# A nanobody against an Enterococcus DUF7448 protein

The starting design is a nanobody (VHH) set against a DUF7448 domain-containing protein from Enterococcus. All structures and binding effects here are inferred by computation, not measured.

Target sequence: MWKDYVSLKELKKDLIFKKIVEWSESELILEDGTKLEVVCSEYDCCAYAGGEFKNVKLDAVITDIKIFDKGKRGYNGDGHTSYAEVVVYHNRNEIAKAKCTANDGNGGYYYSVCALKVKDKLCVVTDA

Starting nanobody: EVQLVESGGGLVQAGGSLRLSCVASGISIRNRILAWYRQPPGNERDWVATILGKRIDYADSVKGRFTVSRDNAKNTLYLQMNSLEPEDTATYYCWDQNDDIWGQGTLVTVSS

Here is the predicted structure of the unmutated complex.
């Protein structure tokens, strides 16, 4: 369960100083073929997690990545959703952002984990 | 700045109970893997328990005796330790896996 999770610092080692050359909603592809993915790394039943990249600047070099907690919202019956943003930087400029969520399913009885994935490494973004 | 501060350690007789606290500042305890470790005198640091949201794993040596919980409003992770044994004597640390930050530790001594 825990063995594939690493710190954000460890995950960044495979990404820093590389250019983004392609992207889709769920992934960035770097110049050496490395993929940074937003995934549902764990879930139970009807819970779900994930994220979407937007505003991706191609040919920009990654110098940092940060994760920002955006709170948790919900109501009876449909569970709760945790929100977060993954922001990719060149120096101090945003070059990509993924809006990420994790939901705990019907009645709030389940769980899910949104994570960043690079190769066989995971880093938690948000969970519910 | 991110900081974890453990408290609640002390001297307790075998069979007794203690509750440890780990108060986080500079980060929320939400959205991350947190853990308790312990270091017995003269030994290496041993894993005790790990939590992510509702999911908790325990080391076999403490399962059924120790309980991890948290209070998001107080930004605090807890370790309830029951049926303590002399072999539980150690400095207990909390760990934030996402930022790779350790607390200073709190000493638990279990006497016969």
């Amino acid at each position: 369960m825990w063995k594939d999770y690493v710190s954000l610092k460890e995950l960044k080692k495979d990404l820093i100083f590389k250019k983004i050359v392609e992207w889709s909603e769920s992934e960035l592809i770097l110049e050496d073929g490395t993929k940074l993915e937003v995934v549902c790394s764990e879930y139970d039943c009807c819970a779900y997690a994930g994220g979407e990249f937007k505003n991706v600047k191609l040919d920009a070099v990654i110098t940092d990545i940060k994760i920002f907690d955006k709170g948790k919202r919900g109501y009876n019956g449909d569970g709760h959703t945790s929100y977060a943003e993954v922001v990719v930087y060149h120096n101090r400029n945003e070059i990509a952002k993924a809006k990420c969520t994790a939901n705990d399913g019907n009645g709030g009885y389940y769980y899910s984990v949104c994570a960043l994935k690079v190769k066989d490494k995971l880093c938690v973004v948000t969970d519910a | 700045e991110v900081q974890l501060v453990e408290s609640g350690g002390g001297l307790v007789q075998a069979g007794g109970s203690l509750r440890l606290s780990c108060v986080a500042s500079g980060i929320s305890i939400r959205n991350r893997i947190l853990a308790w470790y312990r270091q017995p005198p003269g030994n290496e640091r041993d894993w005790v328990a790990t939590i992510l949201g509702k999911r908790i794993d325990y080391a076999d040596s403490v399962k059924g005796r120790f309980t991890v919980s948290r209070d998001n409003a107080k930004n605090t992770l807890y370790l309830q330790m029951n049926s303590l044994e002399p072999e539980d004597t150690a400095t207990y640390y909390c760990w934030d896996q996402n930022d790779d930050i350790w607390g200073q530790g709190t000493l638990v001594t279990v006497s016969s």

Residues are numbered sequentially along each chain, not by an antibody scheme.

The binder's CDR1 reaches target Asp69 through Arg30 and target Thr126 through Asn31. Binder Ile33, Thr50, Leu52, Arg55 and Asp57 surround target Trp2, while binder Lys54 pairs with target Asp104. CDR3 runs along target residues 5 to 8. Each trial mutates the running best, initially this design.

## CDR2 and the target's N-terminus

Q: In trial 1, do Gly53 to Ala and Asp57 to Arg push affinity up or down?

A: Down, by prediction. In CDR2, Ala53 settles against target Asp127, and Arg57 trades the aspartate's hydrogen bond to target Trp2 for one to the Met1 backbone. Binder Ile33 also loses touch with Trp2. Neither mutation can be blamed individually.

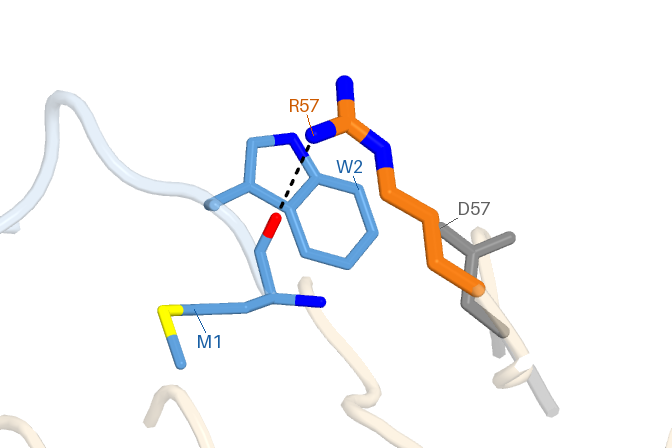
Asp57 to Arg beside target Met1 and Trp2, with the old side chain gray, the new one orange and target residues blue. These views use one predicted model apiece and draw its polar contacts as dashes; the text counts only contacts that most of the models share.

Q: Trial 2 makes only Asp57 to Arg. True or false: the variant and the running best bind about equally?

A: False; it is predicted to bind worse. Arginine still lies against target Trp2 but cannot accept its hydrogen bond as aspartate can, which may explain the cost. Binder Leu52 also leaves target Val113.

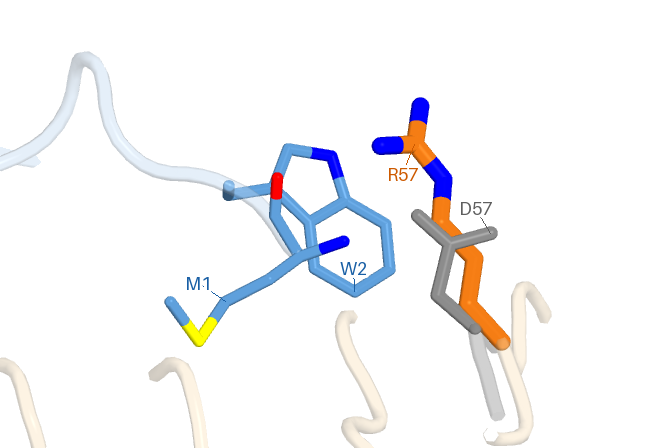
Asp57 to Arg near target Met1 and Trp2.

## CDR3 and the neighbouring loops

Q: In trial 3, do Gly53 to Ala and Gln97 to Gly make a weaker binder?

A: No, a stronger one by prediction, and both are carried forward. Alanine's methyl group meets target Tyr111 and Asp127. In CDR3, Gly97 gives up glutamine's contacts with target Tyr5 and Val6 but forms a backbone-to-backbone hydrogen bond with Ser7. Either change could be responsible.

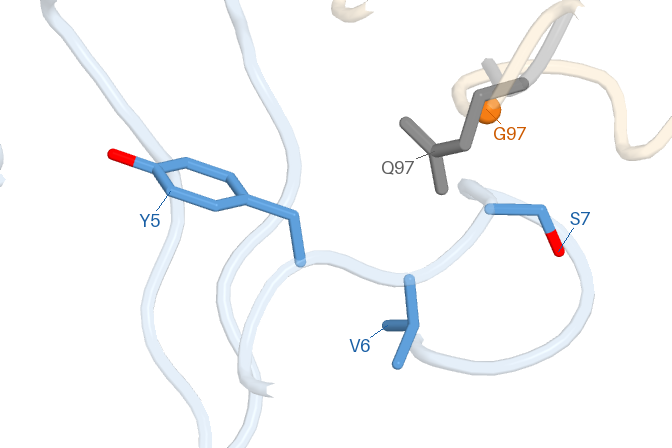
Gln97 to Gly beside target Tyr5, Val6 and Ser7.

Q: What is the verdict on trial 4, Asp99 to Gly: tighter, looser or the same?

A: About the same in the model, so Asp99 stays. Both residues merely graze target Ser7, suggesting that this CDR3 side chain contributes little.

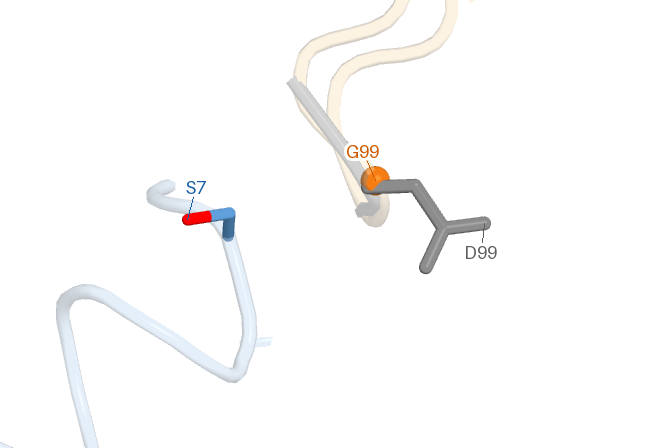
Asp99 to Gly near target Ser7.

Q: Would you expect trial 5, Asn31 to Ser with Gly97 to Asn, to destabilise the complex?

A: Yes, severely, according to the prediction. The shorter Ser31 keeps the hydrogen bond to target Thr126 but loses the one to the Asp127 backbone. Asn97 bonds to the target's Tyr5 backbone in place of Ser7. Both shifts could contribute.

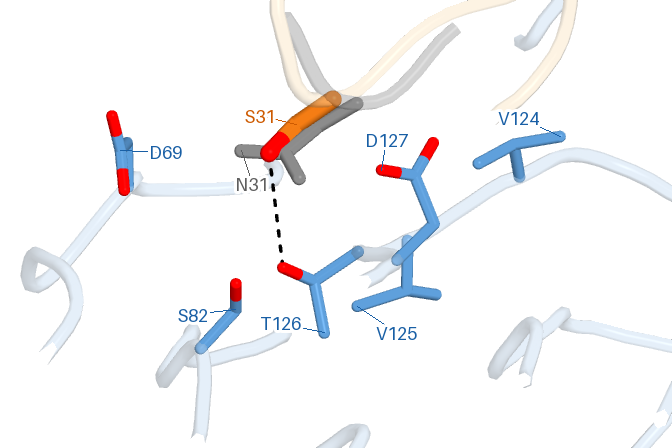
Asn31 to Ser near target Asp69, Thr126 and Asp127.

## CDR2 and the surface around target Trp2 and Tyr111

Q: With Arg30 to Ile and Leu52 to Ile, is the trial 6 variant stronger or weaker than the running best?

A: Far weaker by prediction, with no reliable placement on the target. Isoleucine cannot keep Arg30's salt bridge to target Asp69. At 52, branching nearer the backbone may spoil leucine's fit among target Trp2, Tyr5, Val113 and Val124.

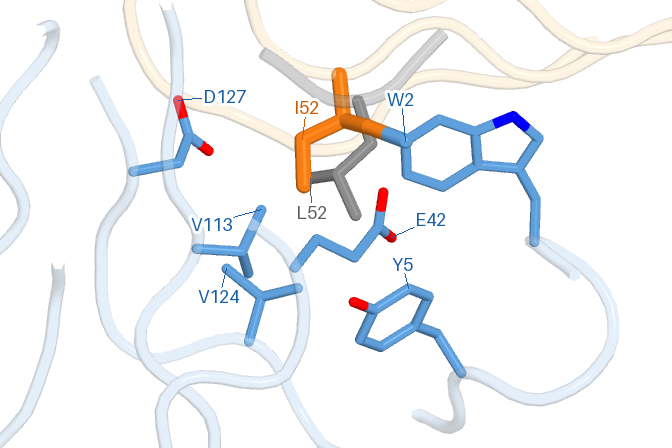
Leu52 to Ile among target Trp2, Tyr5, Val113 and Val124.

Q: Which way does Ala53 to Tyr move affinity in trial 7?

A: Sharply down, in the model, which finds no convincing binding arrangement. Alanine fits against target Tyr111 and Asp127, where there is probably too little room for an aromatic ring.

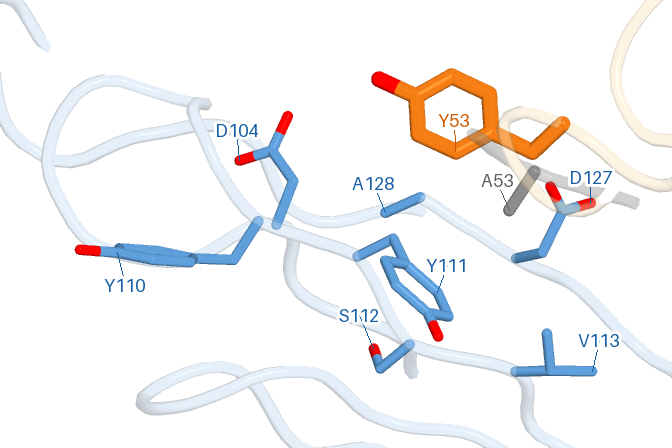
Ala53 to Tyr near target Tyr111 and Asp127.

Q: Trial 8 makes Asp57 to Arg, now alongside Ala53 and Gly97. Is it true that binding stays about equal?

A: No; the variant is predicted to bind better and becomes the running best. The hydrogen bond to target Trp2 goes again, and binder Arg55 loses its salt bridge to Glu42. However, Arg55 now hydrogen-bonds to target Tyr111, and framework Trp47 meets target Met1. Given trials 1 and 2, arginine's value seems to depend on the surrounding sequence.

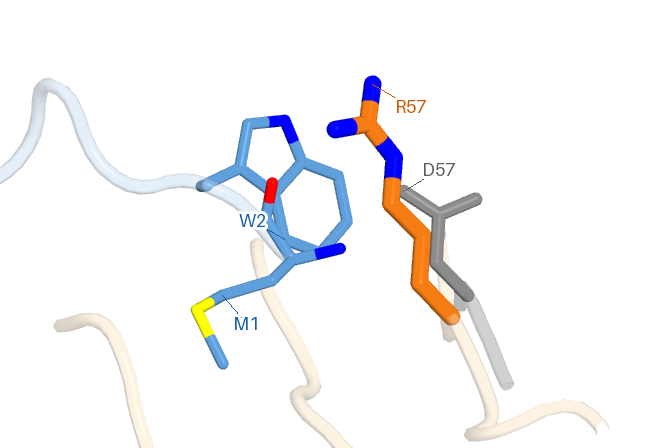
Asp57 to Arg beside target Met1 and Trp2.

Q: In trial 9, do Arg57 to Ile and Asp99 to Thr weaken the binder?

A: Yes, greatly, by prediction, leaving its placement uncertain. Arg57 lies against target Trp2 in the running best, whereas Asp99 only brushes Ser7. These contacts do not readily explain so large a drop.

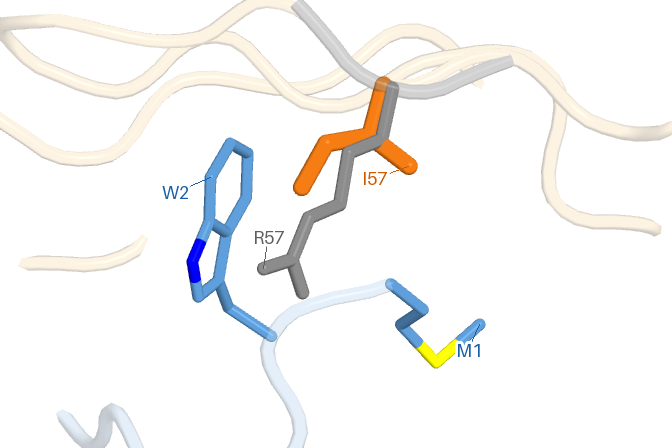
Arg57 to Ile near target Met1 and Trp2, with the variant laid onto the earlier design's pose.

Q: Trial 10 combines Leu52 to Phe and Arg55 to Phe. Tighter, looser or the same?

A: Much looser, as computed, with no dependable complex. Two rigid rings may crowd target Trp2, which both original residues touch. Phenylalanine also cannot supply Arg55's hydrogen bond to target Tyr111.

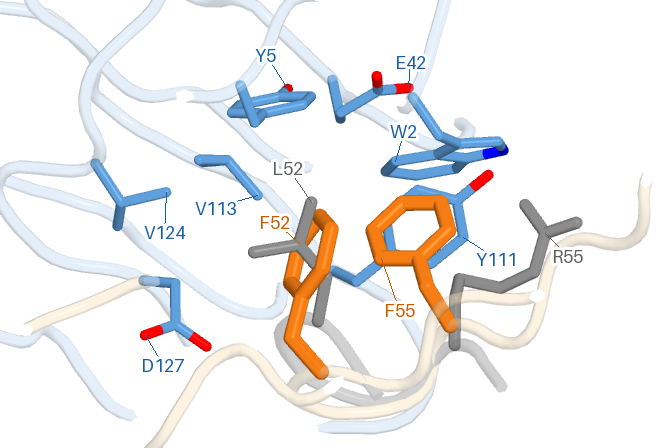
Leu52 to Phe and Arg55 to Phe near target Trp2, Glu42 and Tyr111.

## The polar contacts of the three loops

Q: Should Lys54 to Ser, in trial 11, destabilise the complex?

A: Yes, the predicted loss is large and no clear pose emerges. Lysine forms a salt bridge with target Asp104, hydrogen-bonds to the Gly108 and Tyr110 backbones, and rests against Tyr111. Serine presumably lacks both the reach and the charge.

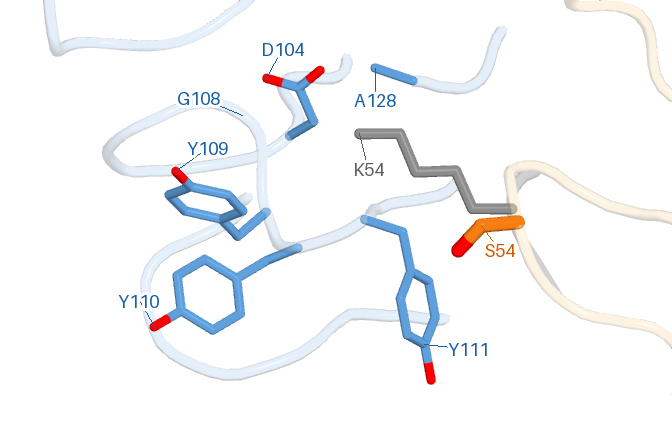
Lys54 to Ser near target Asp104, Gly108, Tyr110 and Tyr111.

Q: Is the trial 12 variant, Asn31 to Leu with Asn98 to Asp, stronger or weaker?

A: Much weaker in the model, which cannot place it reliably. Leucine cannot reproduce Asn31's hydrogen bonds to target Thr126 and Asp127. Aspartate lacks the amide donor that Asn98 probably offers the target's Val124 backbone. Either loss could matter.

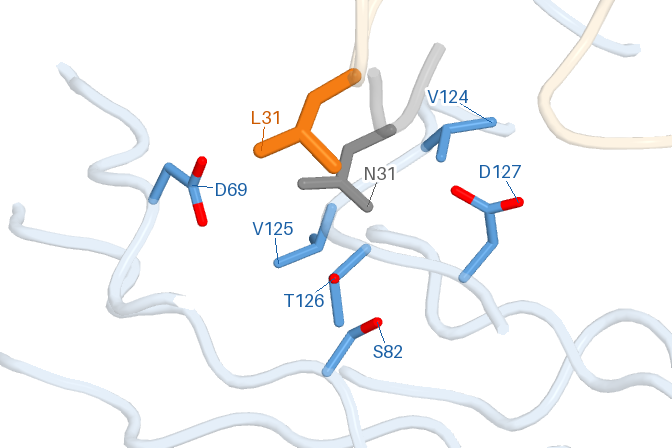
Asn31 to Leu near target Thr126 and Asp127.

Q: In trial 13, would you say Lys54 to Ile and Arg57 to Gly raise or lower affinity?

A: They are predicted to lower it steeply, with no trustworthy pose. Isoleucine offers target Asp104 no charge, and glycine leaves no side chain against target Trp2. Trial 11 suggests that losing the lysine could suffice.

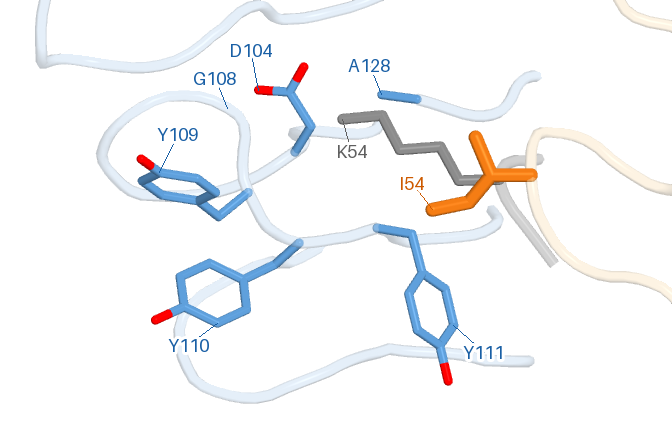
Lys54 to Ile near target Asp104, Gly108 and Tyr110.

Q: Trial 14 makes Gly97 to Asp and Asp100 to Ser. True or false: it matches the running best?

A: False; predicted binding is far worse, and the pose is unresolved. Asp100 only skims target Ser7, whereas Gly97 bonds to its backbone. A carboxylate at 97 may sit poorly beside target Val6, though it is not tested alone.

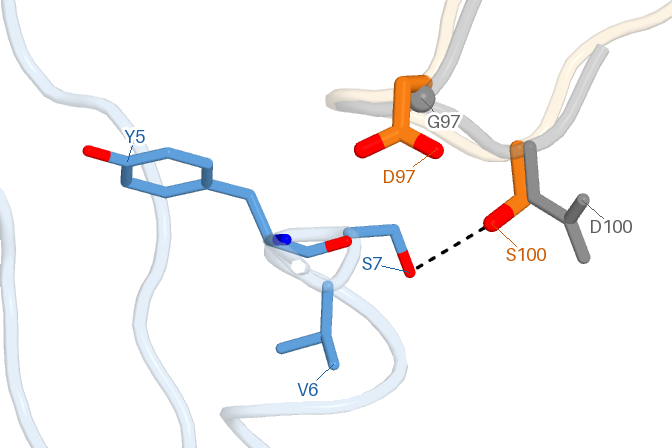
Gly97 to Asp and Asp100 to Ser near target Tyr5, Val6 and Ser7.

## Along the target's first ten residues

Q: Do Ile33 to Leu and Arg57 to Asp weaken the binder in trial 15?

A: Yes, by prediction. In CDR1, Leu33 keeps isoleucine's contacts with target Trp2 and Tyr5, and Asp57 still touches Trp2. But the contacts gained in trial 8, including binder Trp47 with target Met1, disappear, hinting that the reversal at 57 contributes.

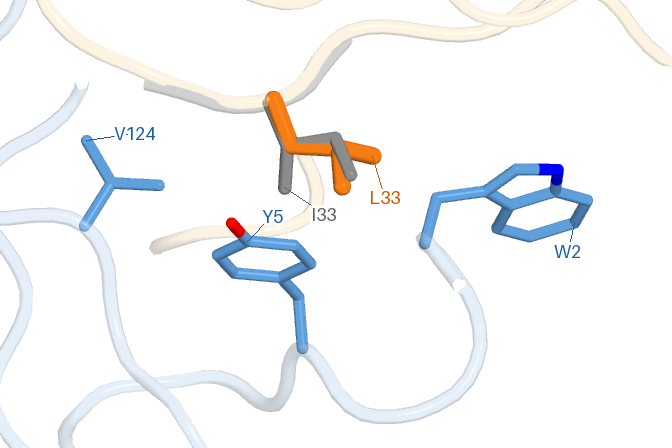
Ile33 to Leu beside target Trp2, Tyr5 and Val124.

Q: What is your verdict on trial 16, Arg55 to Val with Arg57 to Ile?

A: Looser, as modelled. Both new side chains still touch target Trp2, but valine cannot hydrogen-bond to target Tyr111, and binder Trp47 leaves target Met1. The pose survives, so Ile57 does not always cause the collapse seen in trial 9.

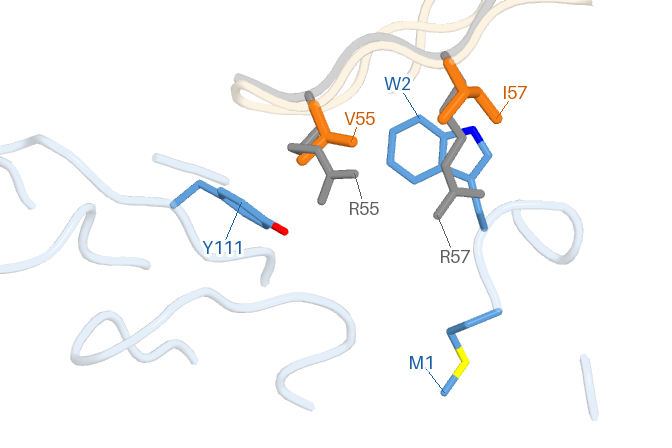
Arg55 to Val and Arg57 to Ile near target Met1, Trp2 and Tyr111.

Q: Would trial 17, Arg32 to His with Gly97 to Ile, destabilise the complex?

A: No, it is predicted to stabilise it, and both mutations are kept. Ile97 retains the backbone bond to target Ser7 and adds nonpolar contact with Val6, while binder Ile33 regains target Val124. His32, like arginine, scarcely meets the target. The contacts point toward Ile97, but its effect is not isolated.

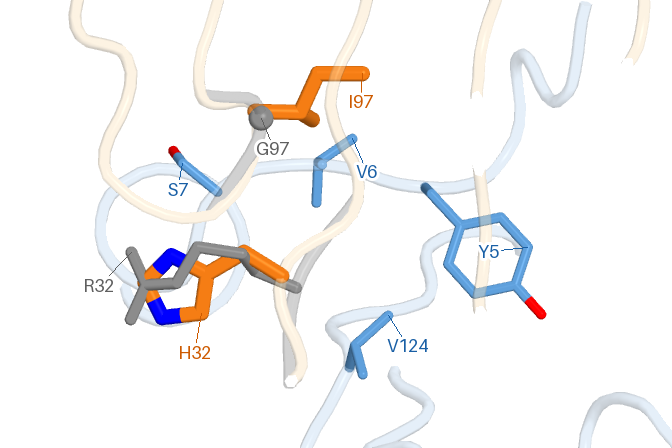
Gly97 to Ile and Arg32 to His near target Val6, Ser7 and Val124.

Q: Is the Asp100 to Glu variant of trial 18 stronger or weaker than the running best?

A: Weaker, by prediction, so Asp100 stays. The longer glutamate hydrogen-bonds to target Ser7 but approaches the like-charged Glu10. Binder Ile97 and Asn98 lose their hydrogen bonds to the target's Ser7 and Val124 backbones, perhaps because repulsion shifts the loop.

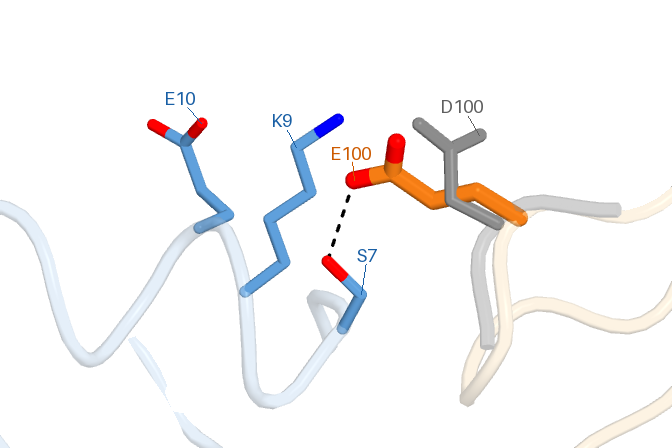
Asp100 to Glu near target Ser7, Lys9 and Glu10.

## What this target wants

The best design overall comes from trial 17 and carries Arg32 to His, Gly53 to Ala, Asp57 to Arg and Gln97 to Ile. It is predicted to bind far better than the start, with a confidently modelled interface.

Final nanobody: EVQLVESGGGLVQAGGSLRLSCVASGISIRNHILAWYRQPPGNERDWVATILAKRIRYADSVKGRFTVSRDNAKNTLYLQMNSLEPEDTATYYCWDINDDIWGQGTLVTVSS

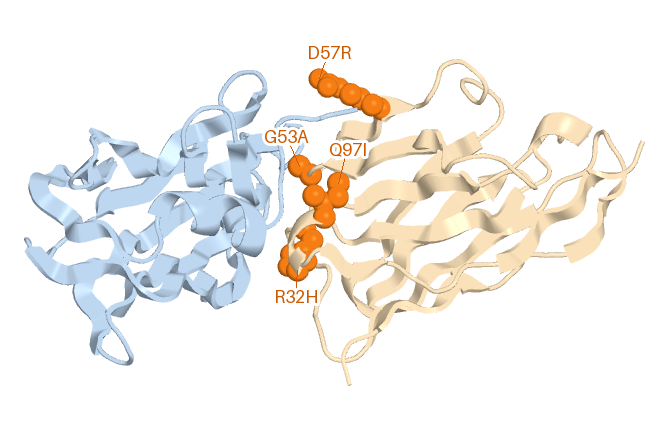
The final complex, with the target pale blue, the binder pale orange and side chains that differ from the start as orange spheres.

The predictions favor a long, positive side chain at binder position 54, facing target Asp104, and a small one at 53. Around target Trp2, they favor aliphatic Ile33 and Leu52, with Arg55 also bonding to target Tyr111. Arg57 helps only in a suitable background.

Elsewhere, they favor keeping Arg30 opposite target Asp69 and the hydrogen-bonding amides of Asn31 and Asn98, although these are changed only in pairs. Binder position 97 appears to need its backbone bond to target Ser7, and can add a nonpolar side chain against Val6.

The predictions argue against a bulky ring at 53, paired rings at 52 and 55, an uncharged residue at 54, and extending an acidic side chain from 100 toward target Glu10.